Side chain swaps in a minibinder for a TfoX C-terminal domain-containing protein

The target is a TfoX C-terminal domain-containing protein: MSTLSDLPNIGNVLAKLLVDAGVDTPEALRKMGSKEAFIRLKMRDDTCCLHKLYALQGAVEGIRYTYLSKEMNQELKDFFNAL

The starting minibinder is: SDALLRALMRRYVGDDVDEELYERLAAILREAGLEDVSDEETEKEVLKQDSTILAKIRYVNSTGMDSSSKRLLRAAIVLLAHHFAQRIVRARQQ

Structure prediction before any mutation:
């Protein structure tokens, strides 16, 4: 059974935040996607930064967030800026 | 309460929020544990931000995001406004 901290970009702190927000497995995160998971984090802490959203998307894609495509980065930035 | 969130969704998003999305978002709100907060006072707080909420929704509509992301984001704007209004009202009761 894999845990959230087995995913790229997700250390122990972010993994605990996700579990506390009701996202408790890698499968749940992948199904939910980065955007909805980020909404759950922001509900609990309104200071959530854009880097957490990038981290979540990288985790969903199985890559370090620094390798997210330029198009995906812009999409996530637009999403974040609208909140 | 769920009733206020549904009313606010109708006000700002209209018929674009499907029932499955609404239920997921309502569950997030219930998990926050702010159900004892007055709906009347919460609505007043949300409406203070009416123009800001509408501007955010207009911004979302102008983007090139896919329709699924736009639906989620418009609903999230309302959800967060509702939630943060509840926190403000809760703080005043203390």
């Amino acid at each position: 059974m894999s845990t959230l901290s087995d995913l790229p970009n997700i250390g122990n702190v972010l993994a605990k935040l996700l579990v506390d927000a009701g996202v408790d497995t890698p499968e749940a995160l992948r199904k939910m996607g980065s955007k909805e998971a980020f909404i759950r984090l922001k509900m609990r802490d309104d200071t959530c930064c854009l880097h957490k959203l990038y981290a979540l998307q990288g985790a969903v894609e199985g890559i370090r967030y620094t390798y997210l495509s330029k198009e995906m980065n812009q999409e996530l930035k637009d999403f974040f800026n609208a909140l | 309460s769920d009733a206020l969130l549904r009313a606010l969704m109708r006000r700002y998003v209209g018929d674009d929020v499907d029932e499955e999305l609404y239920e997921r978002l309502a569950a997030i709100l219930r998990e926050a544990g702010l159900e004892d907060v007055s709906d009347e006072e919460t609505e007043k707080e949300v409406l203070k931000q009416d123009s800001t909420i509408l501007a955010k929704i207009r911004y979302v509509n102008s983007t090139g995001m896919d329709s699924s992301s736009k639906r989620l984001l418009r609903a999230a704007i309302v959800l967060l406004a509702h939630h943060f209004a509840q926190r403000i009202v809760r703080a005043r009761q203390q």

All structures and effects described here come from computational predictions, and none has been measured.

What happens with V60R and S69M together? The binder's V60, in helix 3, only grazes target A82, while S69 in helix 4 hydrogen bonds to target K35.

Prediction: The candidate ranks far lower than the start, which remains the baseline. No reliable bound arrangement emerges. Methionine cannot reproduce the serine's hydrogen bond, and arginine may crowd the interface, so either swap could be responsible.

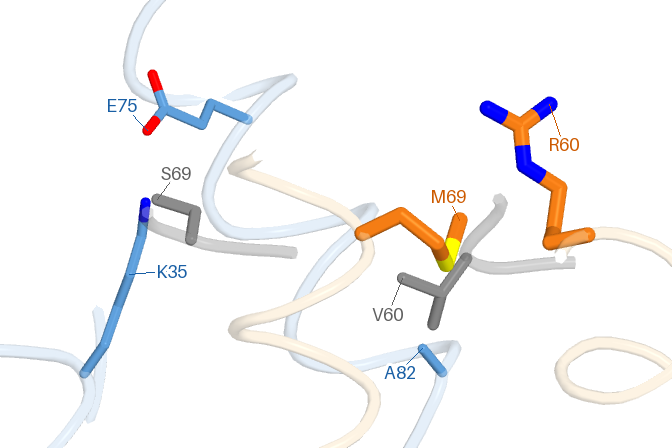
S69M and V60R are overlaid on the baseline pose near target K35, E75 and A82, with old side chains gray, new ones orange and target residues blue. The close-ups each come from a single predicted structure, whose polar contacts are dashed; some don't hold up in repeat predictions, and the text doesn't count them.

How does the binder respond to M65V with L73S? Its loop residue M65 rests against target D78, and L73 in helix 4 meets target F79, A82 and L83.

Prediction: Predicted binding is greatly reduced, and the binder cannot be placed with confidence. A polar serine may suit that nonpolar patch poorly, though the shorter loop side chain could also contribute.

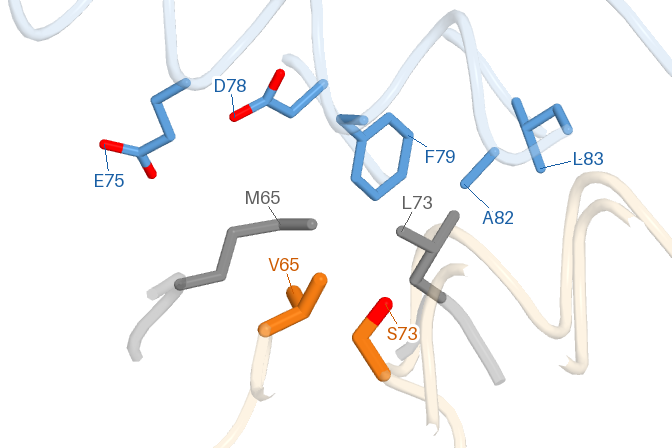
L73S and M65V are shown on the baseline pose beside target D78, F79, A82 and L83.

What about R24H with M65K? R24, in the binder's helix 2, forms a salt bridge with target E36, and M65 lies against target D78.

Prediction: The predicted effect is strongly negative. Without a dependable model of the complex, there is no telling whether the lysine reaches target D78, or which swap does the damage.

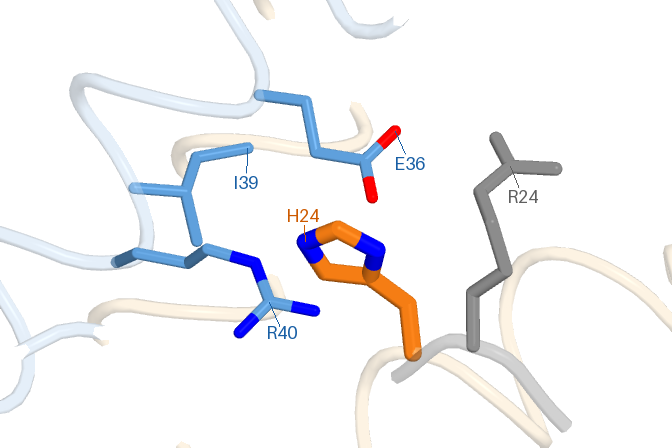
R24H is superimposed on the baseline pose near target E36, I39 and R40.

How does V60R fare alongside L73F? Both swaps add bulk near target A82, which the binder's V60 brushes and L73 contacts along with target F79 and L83.

Prediction: This candidate also ranks far lower, with its position on the target uncertain. Crowding is plausible, but V60R appears only in pairs, so its own cost is unknown.

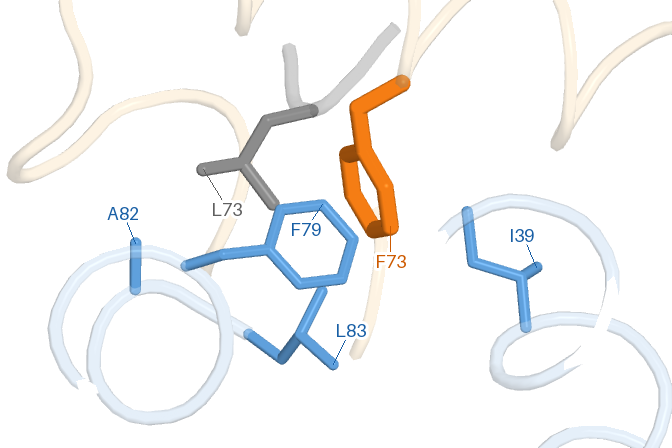
L73F is shown with target I39, F79, A82 and L83.

What do L79M and F84R do in helix 4? The binder's L79 touches target M43, and F84 sits against target D46.

Prediction: Predicted binding is improved, and both swaps enter the baseline. M79 keeps the contact with target M43, which binder L29 now also reaches. R84 forms a salt bridge with target D46, despite lying near the positive target K42. An acidic neighbor may suit arginine better than phenylalanine, but the gain belongs to the pair.

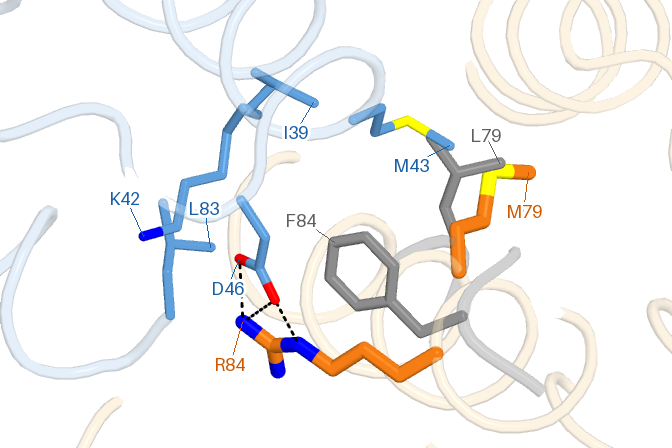
F84R and L79M appear beside target K42, M43 and D46.

Does L73M alone make a difference? The binder's leucine spans target F79, A82 and L83.

Prediction: Predicted affinity decreases. M73 still touches target F79 and A82 but loses target L83, and binder M65 comes away from target D78. Since leucine and methionine are both hydrophobic, the cost probably comes from shape or flexibility.

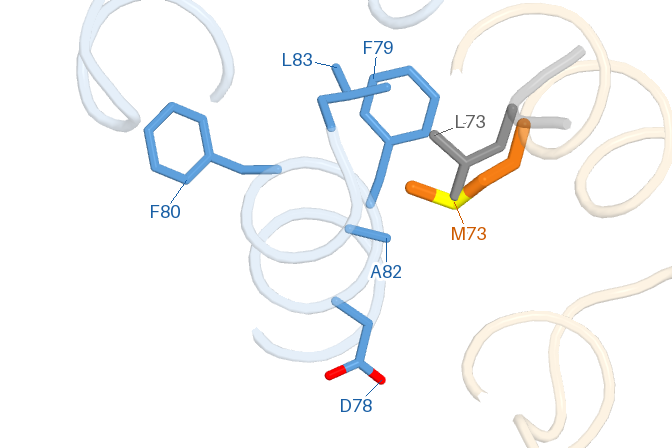
L73M is drawn among target D78, F79, A82 and L83.

What follows from I28E with L72W? The binder's I28, in helix 2, leans on target R40 and M43, while L72 in helix 4 contacts target K35, E36, I39 and F79.

Prediction: The pair is computed to be highly unfavorable. E28 keeps its packing and adds salt bridges to target R40 and R44, but W72 retains only target E36, and binder M65 loses target D78. The large ring probably cannot settle where leucine does, and the new charge pairs do not rescue the candidate.

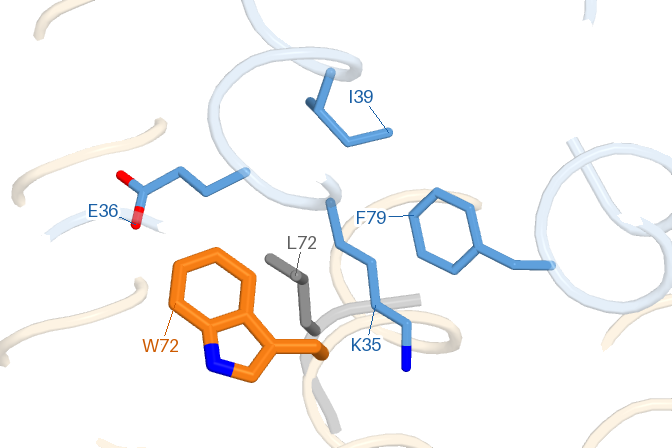
L72W is shown against target K35, E36, I39 and F79.

How do L25W and A76M compare with the baseline? In the binder, L25 in helix 2 just skims target I39 and M43, and A76 in helix 4 sits on target I39.

Prediction: The candidate ranks much lower. W25 engages target E36, I39 and M43, and both M76 and binder L80 touch target I39. Binder L72, however, loses target E36, I39 and F79. The added bulk may be prying that leucine off the surface.

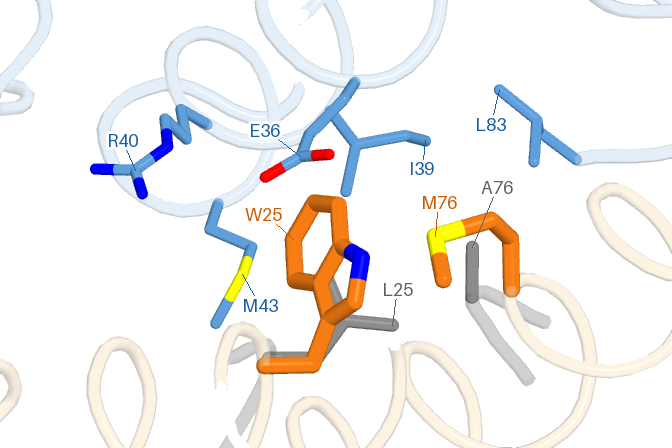
L25W and A76M appear with target E36, I39, R40 and M43.

What is the effect of K56V with R84L? K56, in the binder's helix 3, hydrogen bonds to the backbone of target L83, and R84 pairs with target D46.

Prediction: Predicted affinity decreases sharply, and no convincing complex is found. Both replacements are nonpolar and cannot make the original interactions, but this pair does not show which loss matters.

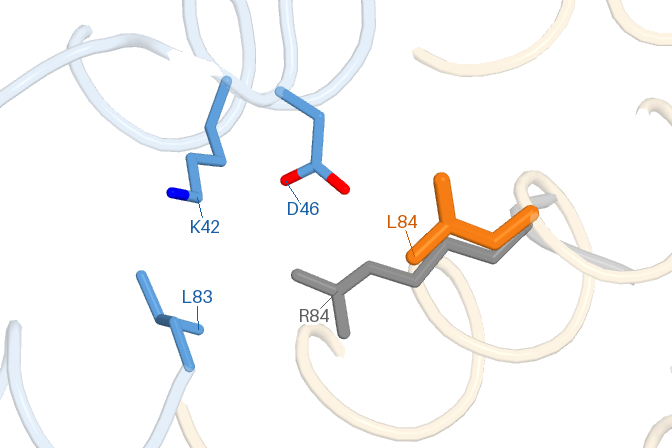
R84L is placed on the baseline pose near target K42, D46 and L83.

And K56I with H83Y? The binder's K56 and H83, the latter in helix 4, each hydrogen bond to the target backbone, at L83 and M43 respectively.

Prediction: Here too, predicted binding is greatly reduced, and the docking is unreliable. Isoleucine's side chain cannot donate a hydrogen bond, which may be explanation enough, although the larger tyrosine could add to the cost.

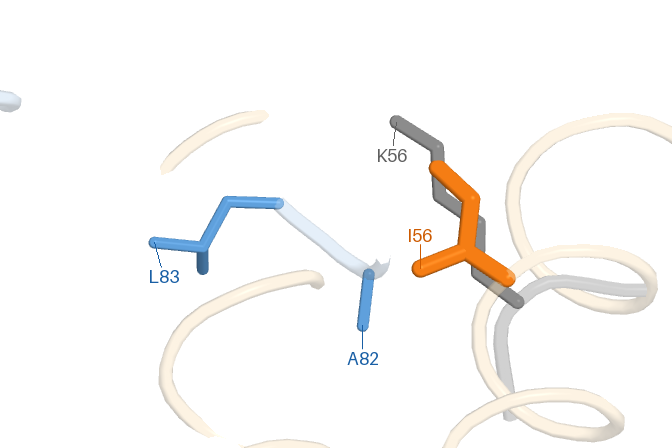
K56I is overlaid on the baseline pose beside target A82 and L83.

What does K56V do by itself? The only change is to the binder lysine that reaches the backbone of target L83.

Prediction: The predicted effect is large and negative. This single swap is enough to leave the binder without a trustworthy placement. Target L83 ends the chain shown, so a long, positive side chain may be especially well suited to its exposed backbone oxygens.

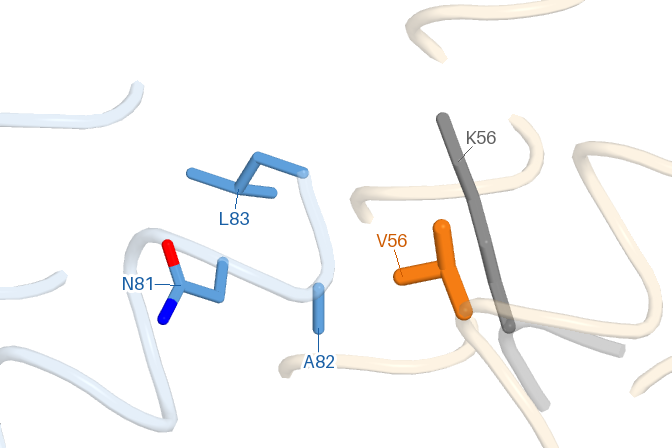
K56V is shown on the baseline pose with target N81, A82 and L83.

Where do R24F and R84H leave the design? The two binder arginines form salt bridges with target E36 and D46, respectively.

Prediction: Predicted binding is essentially unchanged, and the baseline stays. F24 rests on target E36, while H84 finds no lasting partner. Binder L80 also loses target L83, and binder H83 loses its hydrogen bond to target M43. Both salt bridges seem dispensable in this combination, though opposing effects could be cancelling.

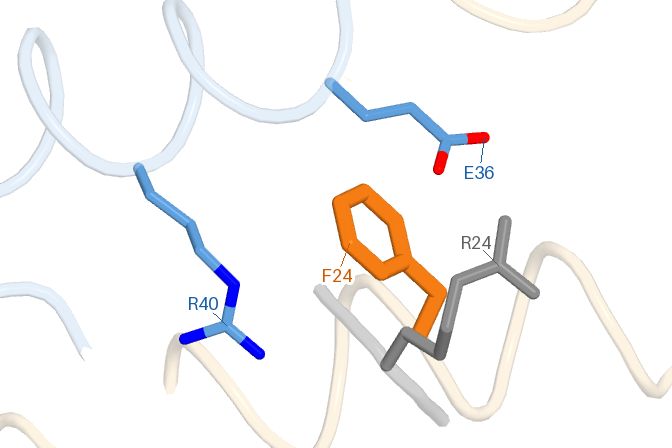
R24F is drawn next to target E36 and R40.

What comes of S69T? The binder's serine touches and hydrogen bonds to target K35, and threonine keeps a hydroxyl while adding a methyl group.

Prediction: Predicted affinity increases, so T69 joins the baseline. It contacts target K35 and F79, although the hydrogen bond is absent from this model. Binder L25 gains target I39 and M43, binder I28 trades target M43 for R44, and binder D66 no longer sits close to the like-charged target E75. Extra packing against the aromatic ring is a likely reason for the gain.

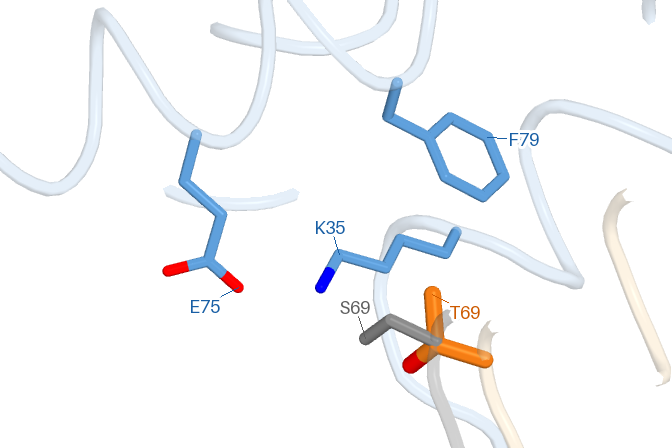
S69T appears with target K35, E75 and F79.

How do the neighboring swaps L72I and L73W fare? The binder's L72 covers target K35, E36, I39 and F79, and L73 covers target F79, A82 and L83.

Prediction: The candidate ranks lower. I72 holds only target E36, while W73 touches target D78, F79 and A82. Some contacts form elsewhere, including binder I77 with target L83, but binder T69 loses target F79. As with L72W, reduced packing at position 72 may be the problem, though neither candidate isolates it.

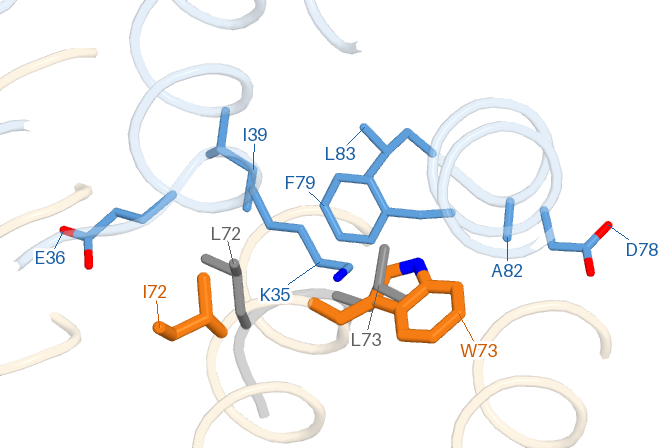
L73W and L72I are shown among target E36, I39, D78, F79 and A82.

What if K56V is paired with L80I? The binder's K56 hydrogen bonds to target L83, and L80 in helix 4 nestles against target K42, M43 and L83.

Prediction: The combination is computed to be very unfavorable. The binder shifts, leaving V56 against target A82 and I80 scarcely reaching target L83, while helix 2 loses contacts. Given the result for K56V alone, the missing lysine probably explains much of this.

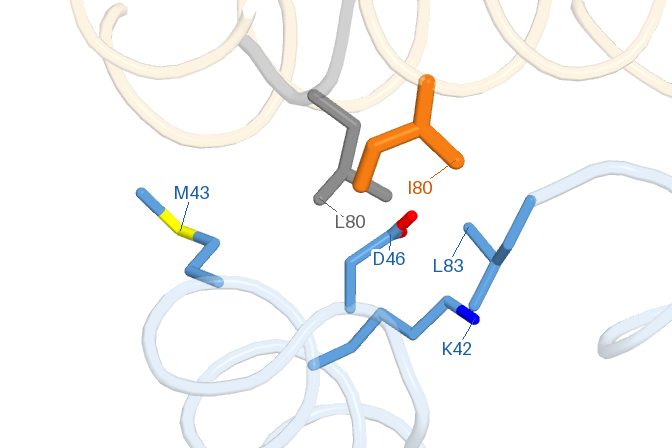
L80I is drawn near target K42, M43, D46 and L83.

What happens when L73A accompanies L80F? The binder's L73 contacts target F79, A82 and L83, while L80 contacts target K42, M43 and L83.

Prediction: The predicted effect is positive, and both swaps are carried forward. A73 touches only target F79, whereas F80 keeps the leucine's partners and adds target I39. Binder E31 gains a salt bridge to target R40 and binder Y59 reaches target N81, though binder L25 loses its packing. Shrinking one side chain may let the helix accommodate the larger ring, but neither swap is tested alone.

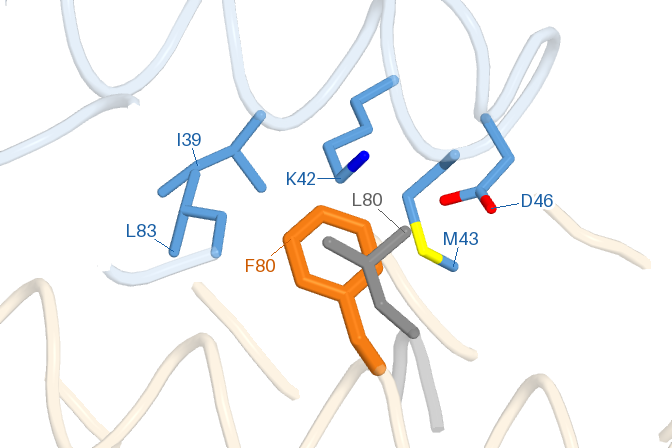
L80F appears with target I39, K42, M43 and L83.

The best design of the series carries S69T, L73A, L79M, L80F and F84R. It ranks far higher than the start and has a confidently predicted interface. Its sequence is: SDALLRALMRRYVGDDVDEELYERLAAILREAGLEDVSDEETEKEVLKQDSTILAKIRYVNSTGMDSSTKRLARAAIVMFAHHRAQRIVRARQQ

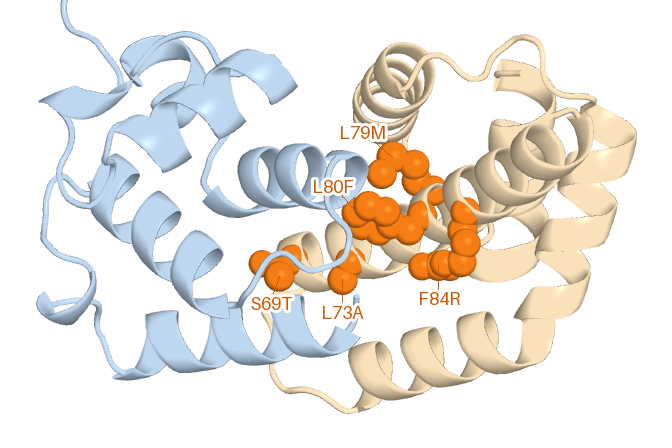
The whole final complex shows the target in pale blue and the binder in pale orange, with side chains that differ from the start as orange spheres.

For this target, the predictions favor a largely nonpolar face on binder helix 4, laid across target I39, M43, F79 and L83. That means leucine at binder position 72, a small alanine at 76, and threonine at 69, which in the final model both packs and hydrogen bonds to target K35 and E75. Alanine at 73 with phenylalanine at 80 is favored as a pair, as is methionine at 79 with arginine at 84.

Among the binder's polar contacts, the predictions most clearly favor keeping K56 on the backbone of target L83, while the salt bridges from R24 and R84 look more negotiable. They disfavor methionine in place of binder L73, along with the combinations that replace L72, enlarge both 25 and 76, or put arginine at 60. In these models, new contacts tend not to pay when they come at the expense of binder L72's packing.